# A nanobody against a helix and strand edge of HypA

This site on HypA, a hydrogenase maturation factor from Chrysiogenaceae, poses two chemical problems side by side. A helix presents aromatic and polar side chains, while the neighbouring strand offers backbone groups that need hydrogen-bond partners in register. A nanobody has to accommodate both in one pose. All structures and effects described here come from computation, with interfaces judged by score and nothing measured experimentally.

The target sequence: MHEFSLIQNLLQQCEYHAEQAGSHKVLAIHVSIGMMAGVEPELFKRAYDTFRQQTVCSDAELEIHWQPLELFCLQCASLTSLHEPRYSCQQCGSTSVRVEKGEDILLMRLEME

The starting nanobody: QVQLVEYGGGSVQAGGYLRLSCVASGSISDIDFMGWYRQAPGKERELVASIDPDGIEVYADSVKGRFTISRDNAKNTVYLQMNSLKPEDTAVYYCAASDEDPEEPKYWGQGTQVTVSS

Here is the predicted structure of the unmutated complex.
Amino acid sequence: MHEFSLIQNLLQQCEYHAEQAGSHKVLAIHVSIGMMAGVEPELFKRAYDTFRQQTVCSDAELEIHWQPLELFCLQCASLTSLHEPRYSCQQCGSTSVRVEKGEDILLMRLEME
Amino acid sequence: QVQLVEYGGGSVQAGGYLRLSCVASGSISDIDFMGWYRQAPGKERELVASIDPDGIEVYADSVKGRFTISRDNAKNTVYLQMNSLKPEDTAVYYCAASDEDPEEPKYWGQGTQVTVSS
């Protein structure tokens, strides 16, 4: 399952950072999930609840921050934020755009005991 | 060989704010994470906040919502914005950095005193 692999990777990152901090307990995990990342929200949450057991994150609250699509226009240099998969500049209509945000899953912040 | 220098410590009243900065120099390509630790009299040194190369921030629960770590890679500088300061935040604050190994920080600054009065 795609979400299972993402959660295992997330928990591995949490373990790494807990070790660096000298902590054995994570209290909160802040994750940015791009709206175009291909992730089912409910499945992601269920996978987290399943795999967090017996890890440093067993008691950690998962806070998901949804990230809209953000496009940089290569024609007019404007930045566009969209809640739909439209890959065009909303200022000038160009399809010469670079995706800045909205397609990735990123660990943002951890809070630890 | 990495050198860390802290700036910005001092004395403030409770509810006040301070901003610490830590400038890294030398063999800085070896640095993995940078962060802030603190040690109050009679207590063990504890993590306050750290930030890794990908920008992932780690905070002690005791400072969440009040302190913010940030990094300026162009200046090899890490900052700690400390808001809503409390007397229990009184400590010597140390900048620390580690290499690629996830063990304890390898490099330490000399420390800067932060004192918060009631």
């Amino acid at each position: 399952m795609h979400e299972f692999s993402l959660i295992q990777n997330l928990l591995q990152q949490c373990e790494y950072h807990a070790e660096q901090a000298g902590s054995h307990k994570v209290l909160a995990i802040h994750v940015s999930i791009g709206m175009m990342a291909g992730v089912e929200p409910e499945l992601f949450k269920r996978a987290y609840d399943t795999f967090r057991q017996q890890t440093v994150c067993s008691d950690a609250e998962l806070e998901i921050h949804w990230q809209p699509l953000e496009l940089f226009c290569l024609q007019c240099a404007s930045l566009t934020s969209l809640h739909e998969p439209r890959y065009s500049c909303q200022q000038c209509g160009s399809t010469s755009v670079r995706v800045e945000k909205g397609e990735d899953i990123l660990l943002m912040r951890l809070e630890m005991e | 060989q990495v050198q860390l220098v802290e700036y910005g410590g001092g004395s403030v009243q409770a509810g006040g704010y301070l901003r610490l900065s830590c400038v890294a120099s030398g063999s800085i390509s070896d640095i993995d994470f940078m962060g802030w630790y603190r040690q109050a009299p009679g207590k063990e040194r504890e993590l306050v906040a750290s930030i890794d190369p990908d920008g992932i921030e780690v905070y002690a629960d005791s400072v969440k919502g009040r302190f913010t770590i940030s990094r300026d890679n162009a200046k090899n500088t890490v900052y700690l914005q400390m808001n809503s300061l409390k007397p229990e935040d009184t400590a010597v604050y140390y900048c620390a950095a580690s290499d690629e190994d996830p063990e304890e920080p390898k490099y330490w600054g000399q420390g800067t005193q932060v004192t918060v009065s009631s």

Numbering runs sequentially along each chain, without an antibody scheme. At the start, the binder's CDR2 pairs with the target strand from Met108 to Met112 and also reaches His17 on the helix, while CDR1 and CDR3 meet the target's Tyr16 and Gln20. Each step mutates the binder in the baseline, meaning the best design so far.

## Where the helix meets the strand

Step 1 combines Ile56 to Tyr, Val58 to Gly and Pro102 to Lys. In the starting design, Ile56 rests on the target's His17 and Leu107, Val58 on its His17, Leu110 and Met112, and Pro102 on its Tyr16 and Gln20. The predicted effect is strongly negative, and the complex can no longer be modelled reliably. Three nonpolar contacts are disturbed together, so no single mutation can be blamed.

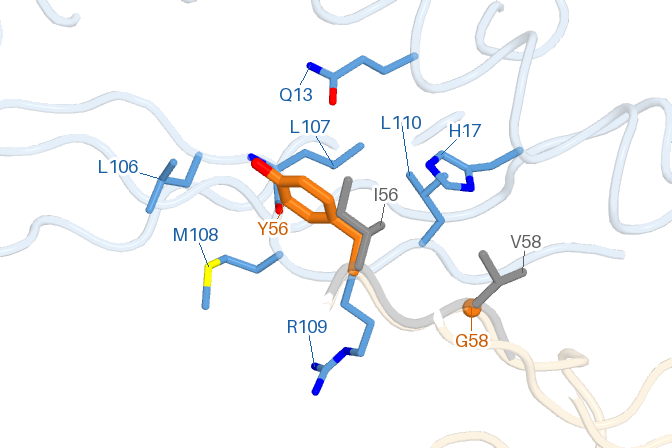
Val58 to Gly and Ile56 to Tyr overlaid on the baseline pose near His17, Leu107 and Leu110, with old side chains gray, new ones orange and target residues blue. These views use one predicted model apiece and draw its polar contacts as dashes; the text follows the consensus of the predictions, so the two can differ.

Step 2 takes Asp32 to Gln, Asp52 to Glu and Val58 to Glu. The two aspartates hydrogen-bond to the target's Tyr16 and His17 respectively, and Val58 bridges helix and strand. By the score the variant is far inferior, with no dependable pose. A carboxylate against the target's Leu110 and Met112 is plausibly costly, though lengthening either hydrogen-bonding side chain could also contribute.

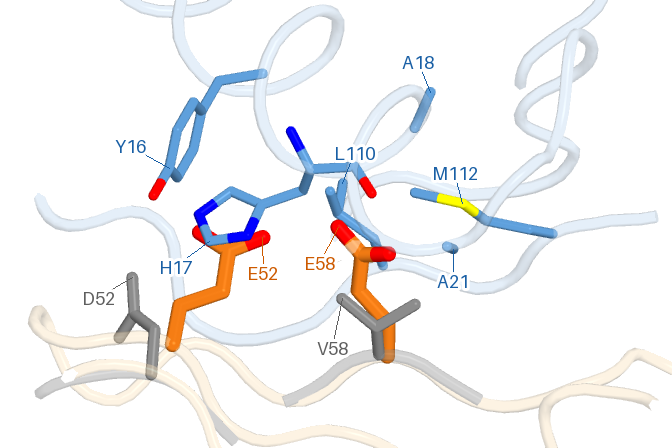
Val58 to Glu and Asp52 to Glu, placed on the baseline pose beside target His17, Leu110 and Met112.

Step 3 changes only Pro102 to Leu, in CDR3, where the ring lies against the target's Tyr16 and Gln20. The predicted effect is negative. Leucine makes a backbone hydrogen bond to Gln20 but gives up the packing, which suggests that proline's compact shape, or its restraint on the loop, is worth more.

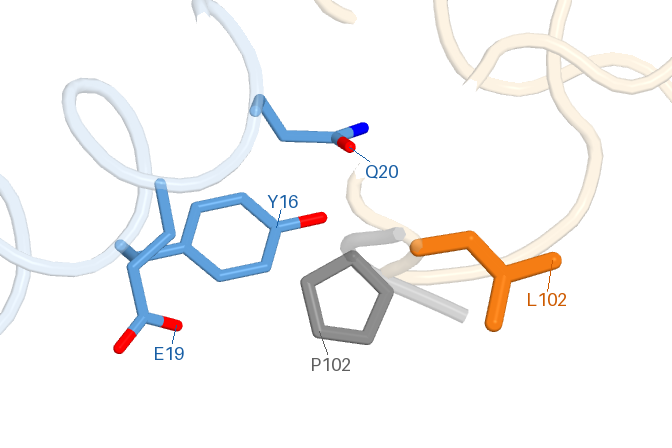
Pro102 to Leu, with target Tyr16, Glu19 and Gln20.

In step 4, Ile56 to Ser alters the side chain lying on the target's His17 and Leu107. This design is much inferior by the score, and its placement becomes uncertain. A small hydroxyl side chain probably cannot supply the nonpolar surface that this spot needs.

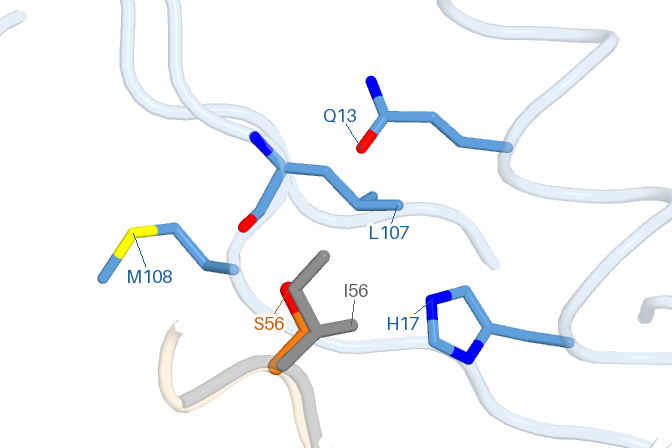
Ile56 to Ser, superimposed on the baseline pose next to target His17 and Leu107.

Step 5 brings together Val58 to Phe, Tyr59 to Ile and Glu100 to Leu. Val58 sits between helix and strand, Tyr59 lies on the target's Arg109 and pairs its backbone with Leu110 and Met112, and Glu100 grazes the target's Tyr16. The predicted effect is severely negative, leaving no credible docking. Phenylalanine may be too bulky here, but the other mutations confound that reading.

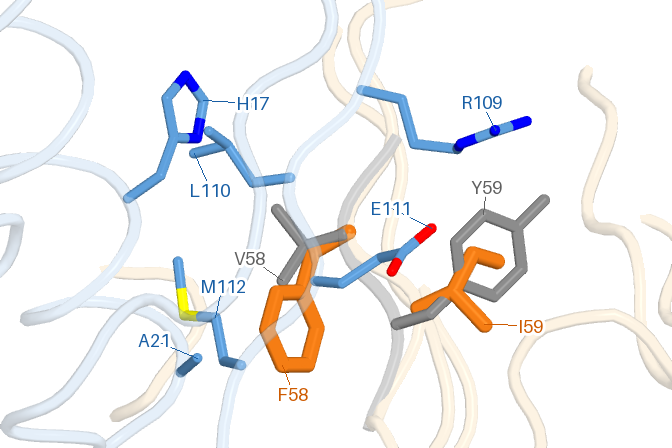
Val58 to Phe and Tyr59 to Ile on the baseline pose, near target His17, Arg109, Leu110 and Met112.

## The loops and their polar partners

Step 6 is Asp101 to Gly, at a CDR3 position that only brushes the target's Gln20. The result is superior by the score and becomes the baseline. Glycine makes only glancing contact with the target's Tyr16 and Gln20, so contacts hardly explain the gain. Extra backbone freedom, or one less acid near the target's Glu19, may help the loop settle.

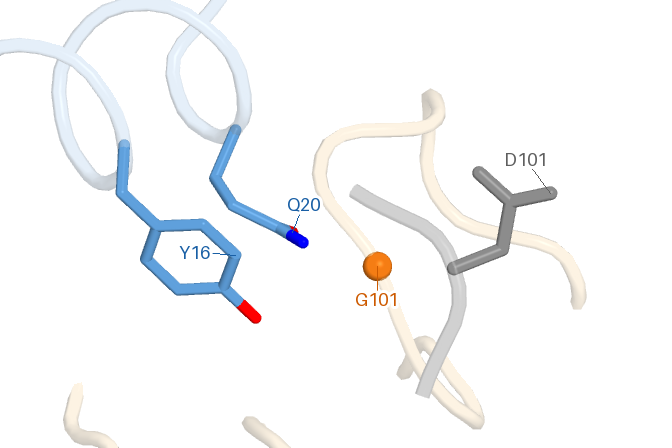
Asp101 to Gly, beside target Tyr16 and Gln20.

Step 7 makes Glu57 to Gln, in a residue whose backbone hydrogen-bonds to the target's Met108 and Leu110. The predicted effect is sharply negative, and the pose is no longer trustworthy. Glutamine could make the same backbone bonds, so those do not account for it. One possibility is that the acid complements the target's nearby Arg109.

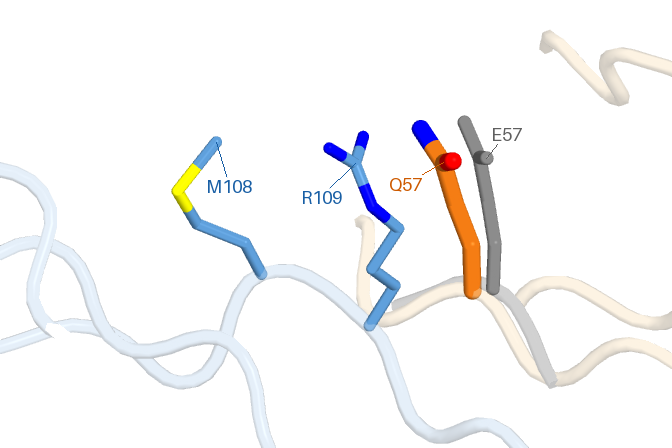
Glu57 to Gln, with target Met108 and Arg109.

Step 8 tries Asp52 to Leu, where the aspartate presses against the target's His17. The variant falls far below the baseline by the score and has no well-defined placement. Leucine is somewhat bulkier and cannot hydrogen-bond through its side chain, so I infer that this side of the imidazole prefers a small polar neighbour.

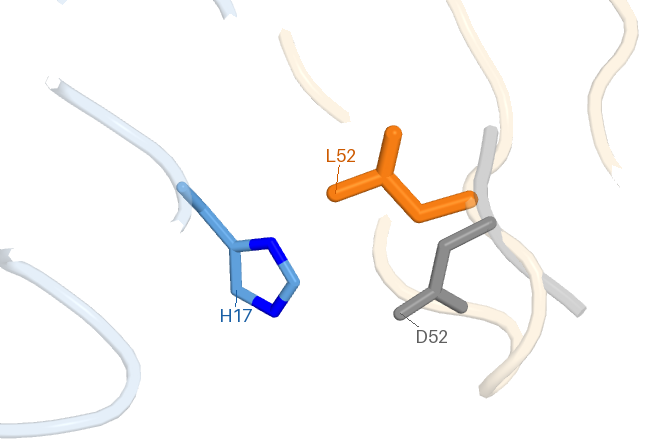
Asp52 to Leu, facing target His17.

Step 9 joins Asp32 to Gly, Phe33 to Arg and Pro102 to Ile. In this baseline Asp32 just reaches the target's Tyr16, Phe33 leans on its Gln20, and Pro102 covers its Tyr16 and Glu19. The predicted effect is heavily negative, with no convincing complex. Losing proline was already unfavourable in step 3, and remodelling CDR1 may add to the cost.

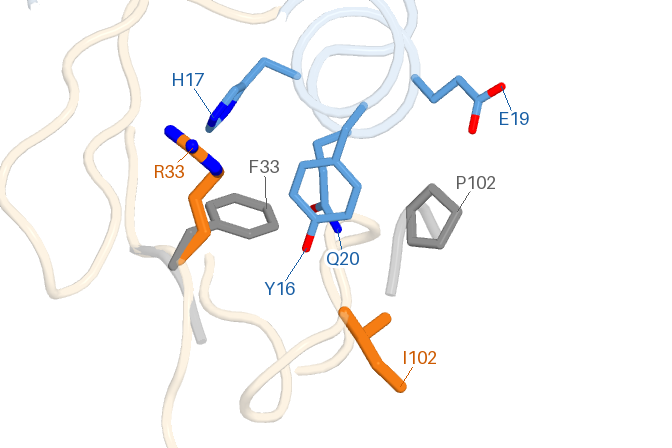
Pro102 to Ile and Phe33 to Arg, laid over the baseline pose along target Tyr16, Glu19 and Gln20.

## The CDR2 strand and its neighbours

Step 10 comprises Ile56 to Val, Val58 to Ser and Ser98 to Asp. The first two positions cover the target's His17 and strand residues Leu107, Leu110 and Met112, while Ser98 skims its Gln20. By the score this is far inferior, and the binder has no secure pose. A hydroxyl at 58 or a new acid in CDR3 could be responsible, but the three effects cannot be separated.

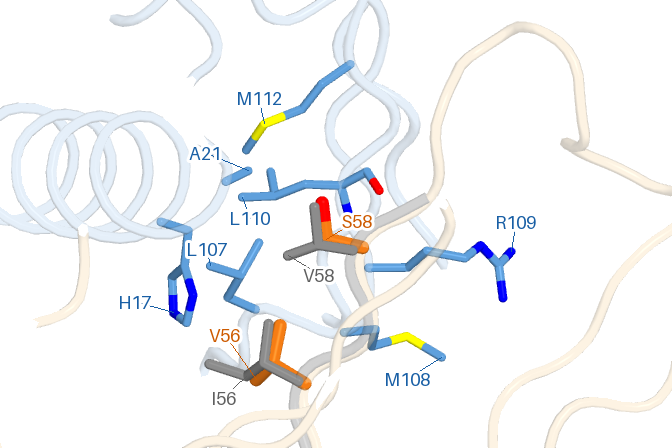
Val58 to Ser and Ile56 to Val, overlaid on the baseline pose by target His17, Leu107, Leu110 and Met112.

Step 11 applies Asp52 to Asn, Tyr59 to Lys and Pro102 to Ala. The original side chains contact the target's His17, its Arg109, and its Tyr16 and Glu19, respectively. The predicted effect is strongly negative, and no reliable arrangement emerges. Lysine would set a positive charge beside Arg109, a plausible penalty alongside the loss of proline.

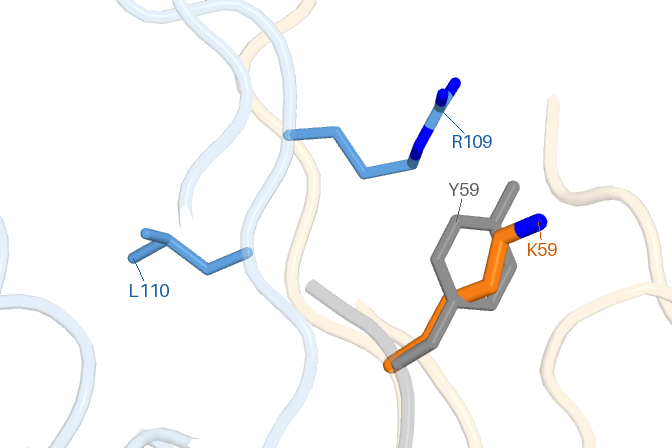
Tyr59 to Lys, placed on the baseline pose with target Arg109 and Leu110.

Step 12 pairs Tyr59 to His with Gly101 to Tyr. Tyr59 lies on the target's Arg109, and Gly101 lightly touches its Tyr16 and Gln20. The variant is inferior by the score. Histidine keeps the Arg109 contact and backbone pairing, and the binder's Glu57 now meets Arg109 too, but Tyr101 finds no stable partner. Val58 loses the target's Leu110 and Pro102 loses its Glu19, suggesting a small shift that either mutation could cause.

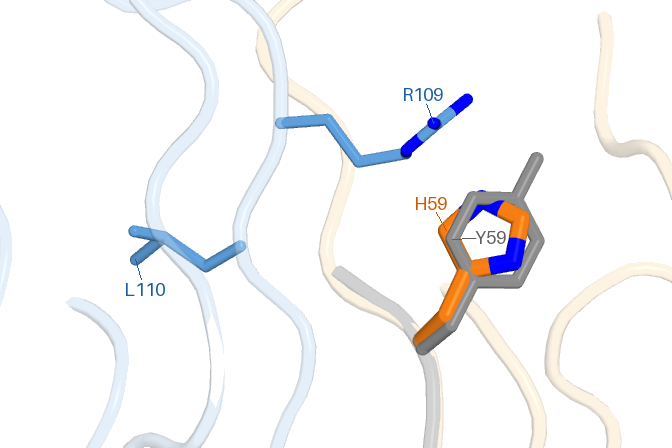
Tyr59 to His, beside target Arg109 and Leu110.

Step 13 introduces Ile56 to Glu and Tyr59 to Trp, replacing the partners of the target's His17 and Leu107 and of its Arg109. The predicted effect is very negative, and the docking cannot be trusted. A charge at 56 would conflict with the nonpolar preference inferred from step 4, though the larger indole may also fit poorly.

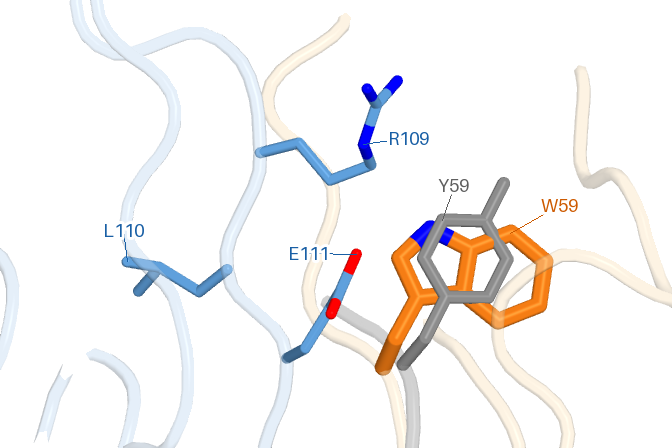
Tyr59 to Trp, superimposed on the baseline pose near target Arg109, Leu110 and Glu111.

Step 14 isolates Val58 to Met, among the target's His17, Leu110 and Met112. The design is far inferior by the score, without a dependable pose. Methionine is nonpolar, so hydrophobicity alone is evidently insufficient. Valine's short, branched shape probably fits the space and supports the strand conformation, consistent with the poor showing of every variant changed here.

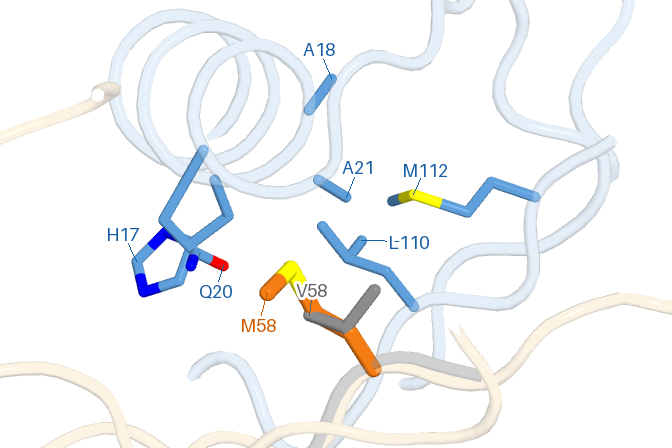
Val58 to Met, among target His17, Ala21, Leu110 and Met112.

## The helix face around His17 and Gln20

Step 15 combines Phe33 to Ile with Ile56 to Val. Phe33 rests on the target's Gln20, and Ile56 on its His17 and Leu107. The predicted effect is positive, and both mutations enter the baseline. Ile33 spreads across the target's Tyr16, His17 and Gln20, while Val56 keeps the isoleucine's partners. The binder's Asp52 regains its hydrogen bond to His17, although Pro102 loses its packing on Tyr16 and Glu19. Smaller branched side chains may seat the helix more comfortably, but neither earns the credit alone. Valine at 56 is tolerated here, which shifts suspicion in step 10 toward the other two mutations.

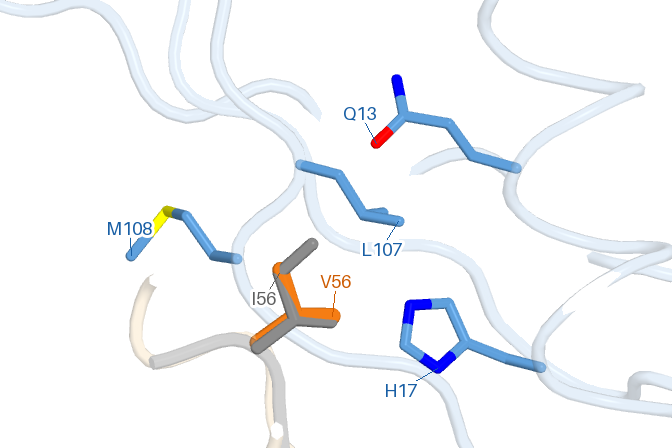
Ile56 to Val, against target His17 and Leu107.

Step 16 makes Asp52 to Ser, Ser98 to Lys and Glu104 to Pro. At this point Asp52 packs against and hydrogen-bonds to the target's His17, Ser98 hydrogen-bonds to its Gln20, and Glu104 grazes its Glu19. Superior by the score, this becomes the baseline. Lys98 keeps a hydrogen bond to Gln20, Ser52 only skims His17, and Pro104 has no persistent contact. Ile33 loses the target's Tyr16, Val58 loses its His17, and the binder's Tyr37 drops a hydrogen bond to the Gln20 backbone. The contacts therefore do not explain the gain. Removing two acids and adding a base may suit a surface carrying Glu19, but that is an inference about the three together.

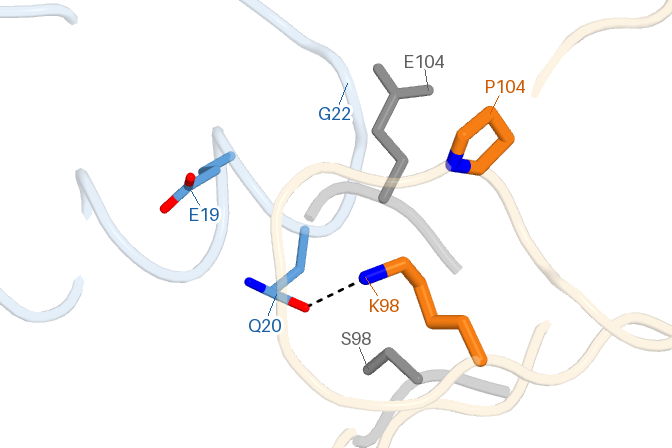
Ser98 to Lys and Glu104 to Pro, near target Glu19 and Gln20.

Step 17 is Glu100 to Asp, shortening a side chain that now hydrogen-bonds to the target's Tyr16. The predicted effect is essentially neutral, and the baseline stands. Aspartate packs against Tyr16 and makes a backbone hydrogen bond to the target's Gln20, apparently an even exchange.

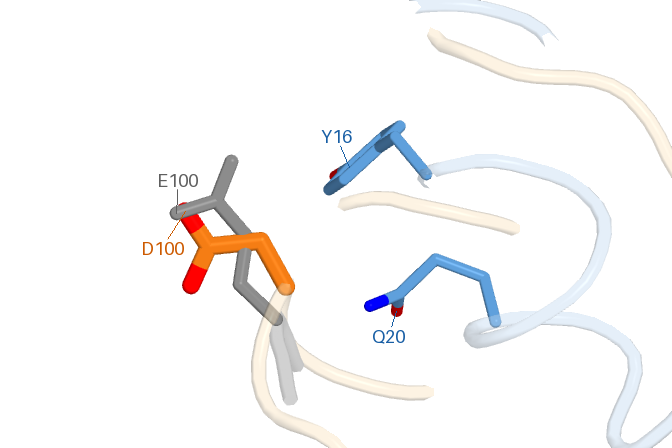
Glu100 to Asp, with target Tyr16 and Gln20.

## The interface as a whole

The best design comes from step 16 and carries Phe33 to Ile, Asp52 to Ser, Ile56 to Val, Ser98 to Lys, Asp101 to Gly and Glu104 to Pro. It is far superior to the start by the score, and its interface is predicted with confidence.

The final nanobody: QVQLVEYGGGSVQAGGYLRLSCVASGSISDIDIMGWYRQAPGKERELVASISPDGVEVYADSVKGRFTISRDNAKNTVYLQMNSLKPEDTAVYYCAAKDEGPEPPKYWGQGTQVTVSS

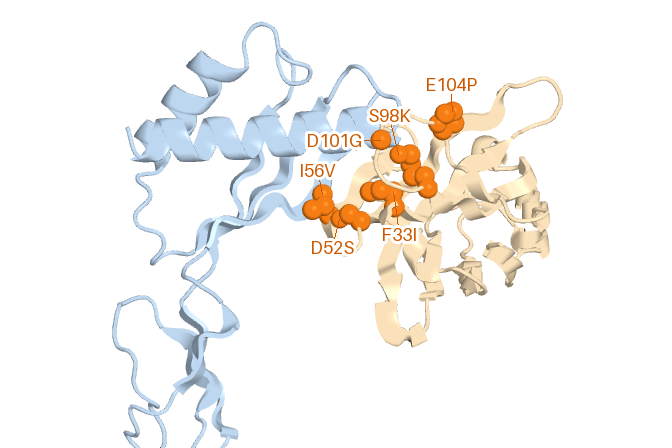
The whole final complex, with the target pale blue, the binder pale orange and side chains that differ from the start as orange spheres.

Along the target strand, the predictions favor leaving the pairing intact: the backbones of binder Glu57, Tyr59 and Asp61 hydrogen-bond to Met108, Leu110 and Met112. The binder should keep an acid at 57 and tyrosine at 59, both against the target's Arg109, a branched nonpolar residue at 56 against its His17 and Leu107, and valine at 58 against its Met112. Framework contacts, never varied here, add Leu47 on the target's Ala21, Asp61 on its Leu27 and a salt bridge from Lys64 to its Glu111.

Along the helix, the predictions favor a compact, less acidic binder surface: isoleucine at 33, a small polar residue at 52, glycine at 101 and proline at 102. The target's Tyr16 takes hydrogen bonds from Asp32 and Glu100, with aspartate serving about equally at 100, and its Gln20 takes them from Lys98 and the Gly101 backbone. The choices at 33, 52, 98 and 104 are supported only in combination. The clearest things to avoid, each tested alone, are serine at 56, glutamine at 57, methionine at 58 and leucine at 52 or 102.